Biochemist: What are the two sequences?

Structural biologist: The target, a DUF2283 domain-containing protein from the DPANN group: MKTKNLIYNGIGKGVWNYDLKHDILLLKVKNLLYEKSVDIDDYTIHFDPGGLTMGLEIEDASKVLDVSKEALRQISFFRYDILIKGGRIQIKILLLTKSRNKELKLQQDIERVLEQEQTALEVSCSTK

The starting binder, a nanobody: QVQLVESGGGSVQAGGSLRLSCAASGRSVSDYTVAWFRQAPGKERENVAVILRGRGRKYYAESVKGRFTISRDNAKNTVYLQMNSLKPEDTAVYYCAALFSKFVSADLEEYVQYWGQGTQVTVSS

The two are predicted to dock like this:
């Protein structure tokens, strides 16, 4: 079985939305075709039929990212990278936002073991 | 390929109770966020209850909080909406929907993969 090539399918195509009432942050590629998801802790990654990421959701986002809900309404830039290799998944997230008139840079880097075999891939999504 | 079949609608007097069922076929309901929506004549469709994919966190509209309870039975692959203390303003067509996303705001239709057919609930004075 061949490993899929590295792909940056969502660079410059990312959009975001924040559900203030439920504290859920959605980072996604516009006009997605959905196939399946992987749930890891408070993160959910959505994939299209070709195995490319179409979205990343964060539940309890203000708590997980340790910022105010106000900051999550003022995101100016995001990037996330997902690497699946050797039965492991790594998720890297970068957000630029504001809180109390200060610009903030938020970074998350998590890695987990996958219970089910997944095709090896590297995909990214960002606003720019 | 998931089909959603709703049941349990009907007519009741104010103060009464009904339980709606949303039976899924195909994939497990726990792989999807399942939501109940309702639409009264002349009004926009609104979400009344949600059970999220995975861990099953639950959310309710303020108008039904404390009266409605959403639940999931994975063995029967079914989601329920228990509606207690019904009021005439609860009269509507109730729909269940399966969404791949946890995001159930104003862009909800973008994320809905499957809709049920709808079931009528009528609450008389």

Numbering runs sequentially along each chain, without an antibody scheme. All structures and binding effects here are model predictions, which experiments might contradict.

Biochemist: What is the site like?

Structural biologist: It consists mostly of target strands, with hydrophobic I24, L26 and M54 among acidic D19, D39, E57 and E59. Target loops add K21, H22, Y34 and D60.

Biochemist: What does the binder change L108->P do?

Structural biologist: It is predicted to boost binding and is kept. Neither residue at this CDR3 position contacts the target steadily, and binder F103 loses a backbone hydrogen bond to target E57, so contacts don't explain the gain. Proline may stiffen the loop.

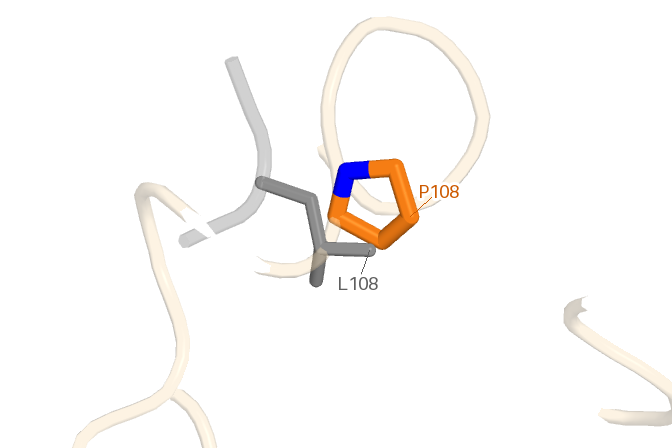
L108->P, with no target residue near enough to draw; close-ups show old side chains gray, new ones orange and target residues blue. Only one of the repeated predictions is pictured each time, with dashes for its possible hydrogen bonds; some don't hold up in repeat predictions, and the text doesn't count them.

Biochemist: And Y111->E, also in CDR3?

Structural biologist: Predicted binding is diminished. A hydrogen bond to target N17 gives way to a salt bridge with target K28, apparently too little compensation for losing the tyrosine.

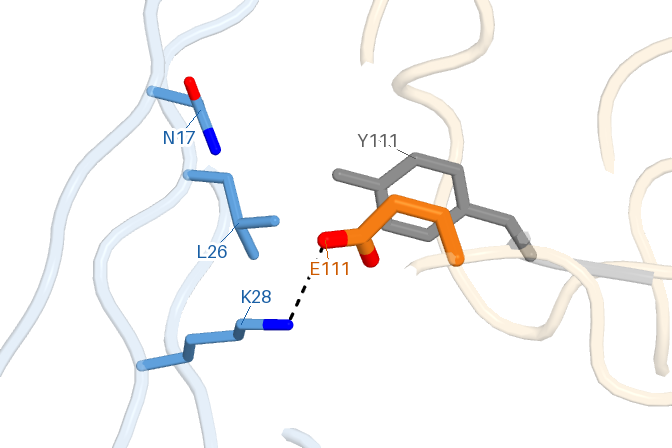
Y111->E beside target N17, L26 and K28.

Biochemist: What about R53->K in CDR2?

Structural biologist: That is predicted to diminish binding greatly. Arginine lies against target D39 and T44, forming a salt bridge with D39; with lysine, the binder cannot be placed reliably. Charge alone seems insufficient, so arginine's reach and broad guanidinium group may matter.

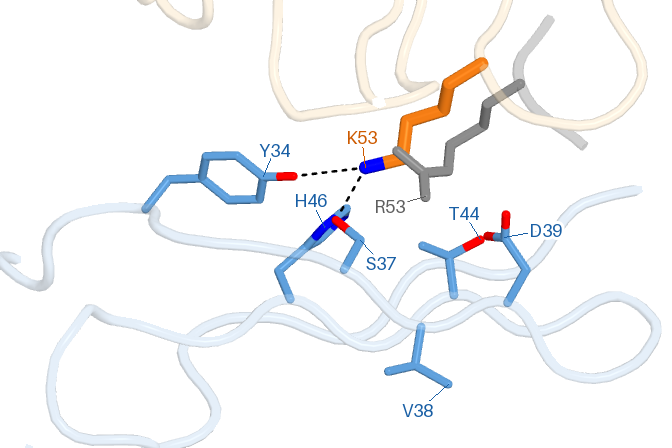
R53->K near target S37, D39 and T44.

Biochemist: How does K102->N in CDR3 fare?

Structural biologist: It is expected to diminish binding. Lysine touches target I24, hydrogen-bonds to T44 and pairs with negatively charged E59. Asparagine keeps the backbone bond to target E57 but offers E59 only a hydrogen bond. Losing charge and length probably outweighs the contacts gained elsewhere.

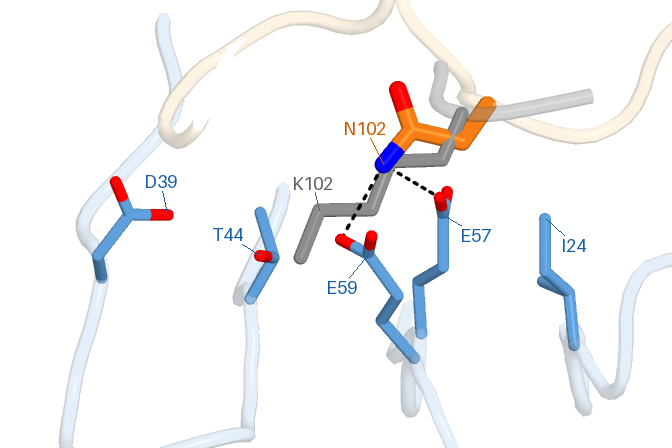
K102->N among target I24, T44, E57 and E59.

Biochemist: Suppose Y32->M in CDR1 comes with R53->N?

Structural biologist: Predicted binding is sharply diminished, and the binding geometry becomes uncertain. Binder Y32 only grazes target Y34, while asparagine cannot replace arginine's salt bridge to target D39. I suspect the latter, but neither change is isolated.

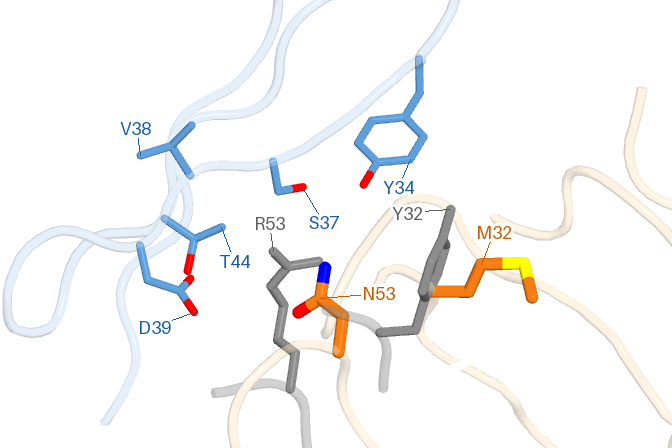
Y32->M and R53->N near target Y34, D39 and T44.

Biochemist: And R53->Q with F100->L in CDR3?

Structural biologist: This pair is predicted to diminish binding severely, leaving no dependable placement. It removes both the charge facing target D39 and the ring resting against target Y34 and H46; either could matter.

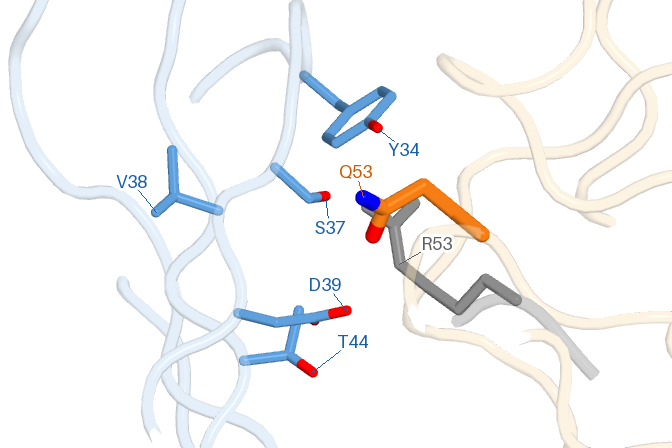
R53->Q near target Y34, D39 and T44.

Biochemist: What happens with R53->Y and F103->Y?

Structural biologist: Again, computed binding is greatly diminished and the arrangement is unclear. Binder F103, in CDR3, nestles against target N17 to D19 and I24 to L26. An added hydroxyl might crowd that patch, though losing arginine could suffice.

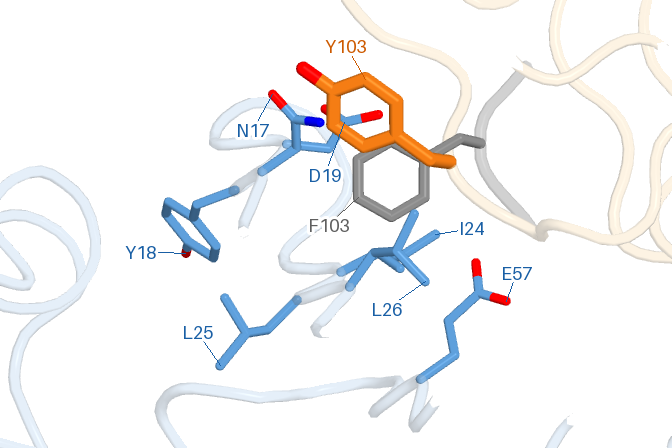
F103->Y beside target N17, D19, I24 and L26.

Biochemist: What if R53->Y accompanies Y59->S instead?

Structural biologist: The design is predicted to diminish binding heavily, with no trustworthy complex. Besides sacrificing the arginine, it removes the CDR2 ring that leans on target H22. Their effects can't be separated.

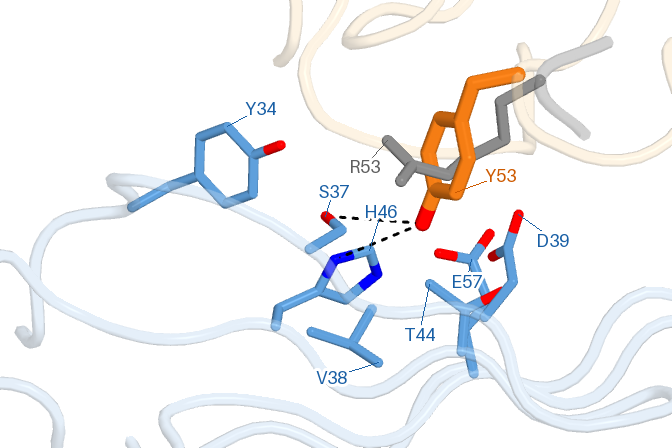
R53->Y near target D39, T44 and H46.

Biochemist: How about S101->K and S105->N in CDR3?

Structural biologist: Together they are expected to diminish binding greatly, and the binder's position is unresolved. The serines hydrogen-bond to target E57 and D19, respectively. Lysine might seem suited to a glutamate, but larger side chains may not fit here.

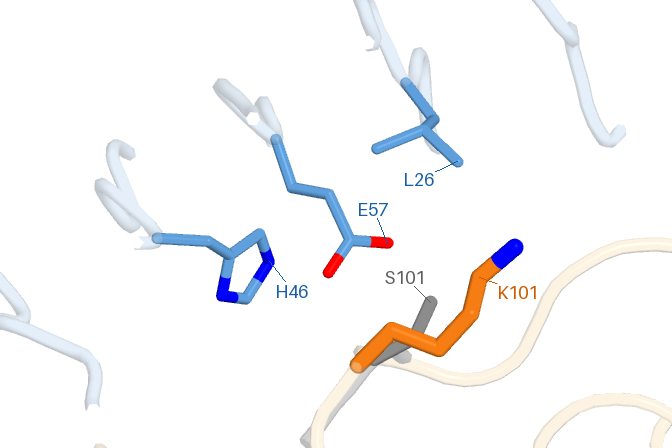
S101->K beside target L26, H46 and E57.

Biochemist: And L52->I in CDR2 with Y111->A?

Structural biologist: Predicted binding is steeply diminished, without a reliable structure. The leucine touches target E59, and the tyrosine hydrogen-bonds to target N17. Alanine cannot make that bond, although isoleucine's different branching might also contribute.

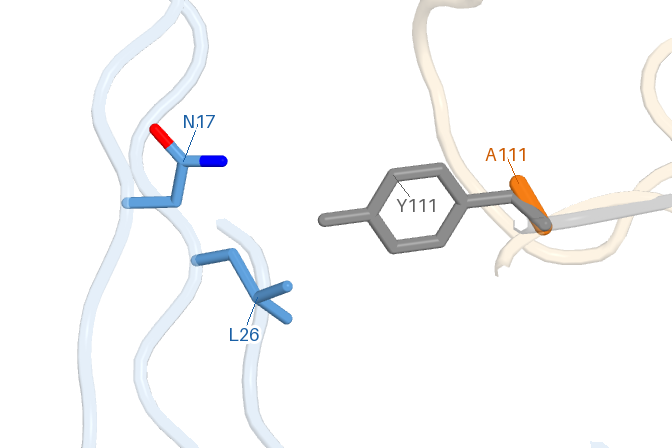
Y111->A, laid onto the earlier design's pose, near target N17 and L26.

Biochemist: What comes of F100->Y with E110->R?

Structural biologist: They are predicted to boost binding, giving the best design so far. Tyrosine keeps the ring against target Y34 and H46 and also touches M54, though binder K102 loses contact with target I24. Binder position 110 has no steady partner before or after. Better aromatic packing is plausible, but either change could be responsible.

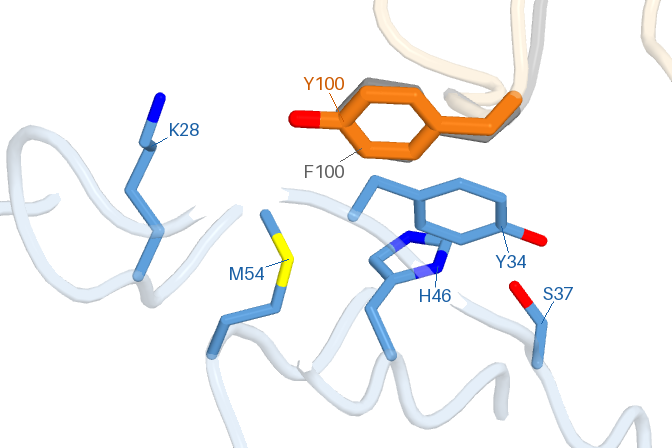
F100->Y among target Y34, H46 and M54.

Biochemist: On that background, what about R53->Y with Y59->N?

Structural biologist: The prediction is greatly diminished binding, with no convincing placement. Arginine here engages target S37, D39 and T44, and tyrosine touches target H22. The result fits a need for arginine without isolating it.

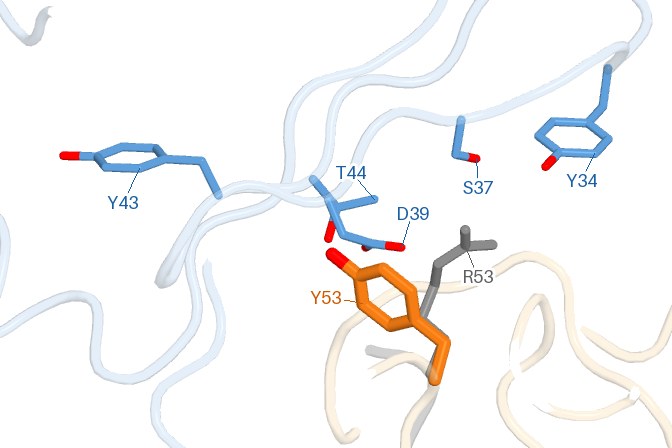
R53->Y, laid onto the earlier design's pose, near target S37, D39 and T44.

Biochemist: And S101->G with V104->A?

Structural biologist: These are predicted to diminish binding sharply. Glycine loses serine's hydrogen bond, merely brushing target H46 and E57. Alanine touches target I24, whereas valine skims H22, and binder F103 loses target N17, Y18 and D19. The trimmed CDR3 may sit differently.

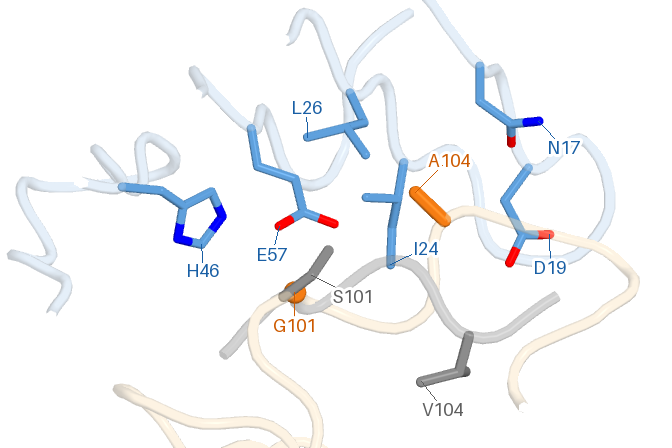
S101->G and V104->A near target I24, H46 and E57, with the old binder laid onto the new pose.

Biochemist: What do R27->H in CDR1 and F103->I do?

Structural biologist: They boost predicted binding, and both carry forward. Histidine gives up arginine's hydrogen bond to the backbone of target E35. Isoleucine keeps target N17, D19 and L26, exchanging Y18 for I24. Binder K102 regains target I24, and the backbones of binder V104 and S105 gain hydrogen bonds to target D19. A smaller hydrophobic residue may let CDR3 settle closer.

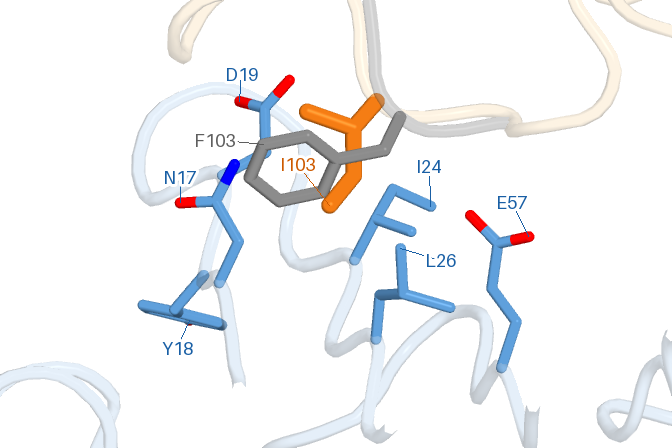
F103->I among target N17, D19, I24 and L26.

Biochemist: What about H27->R with A106->P?

Structural biologist: Predicted binding is essentially unchanged, so neither is kept. Arginine restores the bond to target E35. Proline, lacking a backbone NH, loses alanine's hydrogen bond to target N17 and its contact with D19, while binder S105 loses target K21. Gains and losses may cancel.

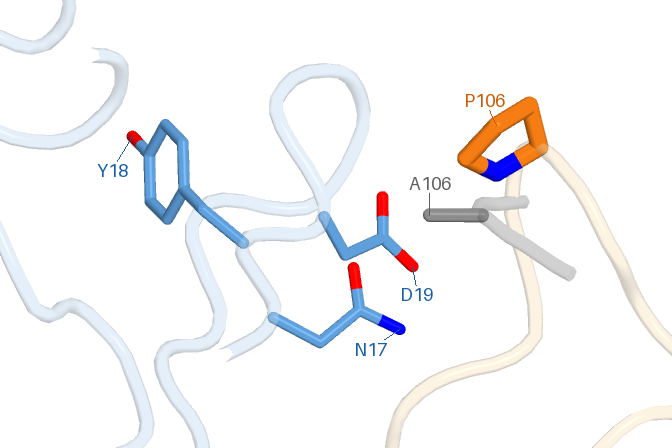
A106->P beside target N17, Y18 and D19.

Biochemist: And R57->K with Y59->I in CDR2?

Structural biologist: Binding is expected to stay about level, and the best design so far stands. Lysine loses arginine's salt bridges to target E59 and D60 and just skims H22, which isoleucine still touches. Binder S105 again loses target K21. Those bridges seem dispensable, at least in this pairing.

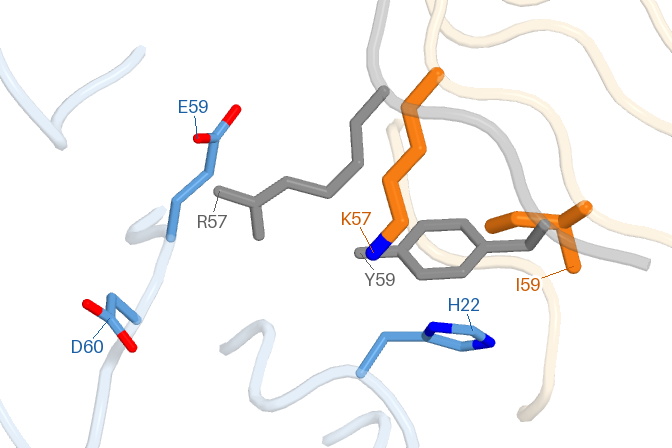
R57->K and Y59->I near target H22, E59 and D60.

Biochemist: How does Y59->E fare alone?

Structural biologist: It is predicted to diminish binding. Glutamate keeps contact with target H22, adding a hydrogen bond there and a salt bridge to target K21. However, binder R57 loses both salt bridges, and binder S105 its backbone bond to target D19. The new charge may disturb its neighbors.

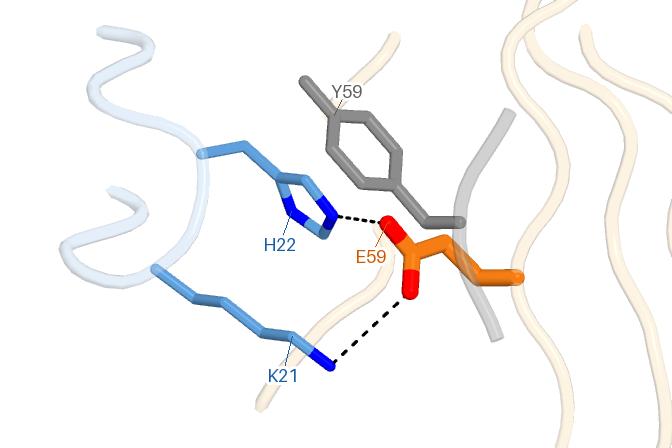
The binder's Y59->E beside target K21 and H22.

Biochemist: And Y59->T with S105->L?

Structural biologist: Computed binding is greatly diminished, and the binder's placement is doubtful. Threonine replaces the ring against target H22. Serine engages target D19, K21 and H22, a polar spot that bulky leucine may not suit, though either change could be the cause.

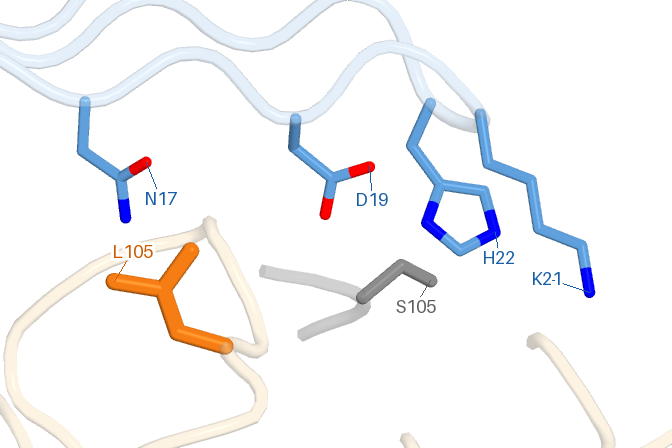
S105->L, laid onto the earlier design's pose, near target D19, K21 and H22.

Biochemist: Which design is best overall?

Structural biologist: The one carrying R27->H, F100->Y, F103->I, L108->P and E110->R, which together are predicted to boost binding greatly over the start: QVQLVESGGGSVQAGGSLRLSCAASGHSVSDYTVAWFRQAPGKERENVAVILRGRGRKYYAESVKGRFTISRDNAKNTVYLQMNSLKPEDTAVYYCAALYSKIVSADPERYVQYWGQGTQVTVSS

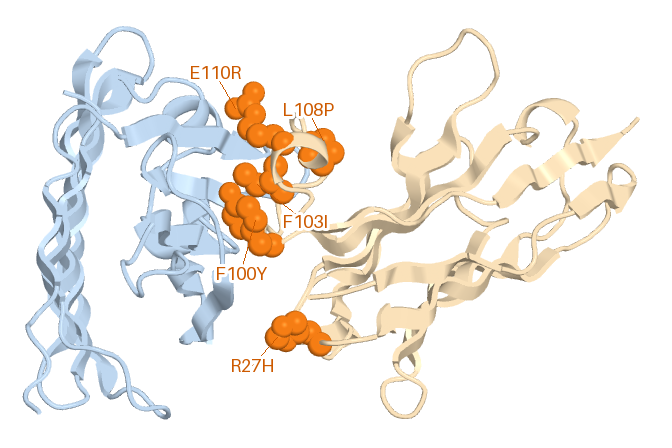
The final complex, target pale blue and binder pale orange, with side chains that differ from the start as orange spheres.

Biochemist: So what does this target want from a binder?

Structural biologist: The predictions favor positive side chains facing its acids, especially binder R53 at target D39 and binder K102 at target E59. CDR3 carries most of the interface: a ring at 100 against target Y34 and H46, a hydrophobic residue such as isoleucine at 103 against target I24 and L26, and tyrosine at 111 by target N17. Small serines at binder 101 and 105 supply hydrogen bonds, and the backbone from 104 to 106 bonds to target D19 and N17. Tyrosine or isoleucine at binder 59 suits target H22.

The predictions argue against replacing binder R53, even with lysine, swapping K102 for asparagine, or putting glutamate at binder 59 or 111. Changing the serines also looks risky, though that evidence comes only from paired changes.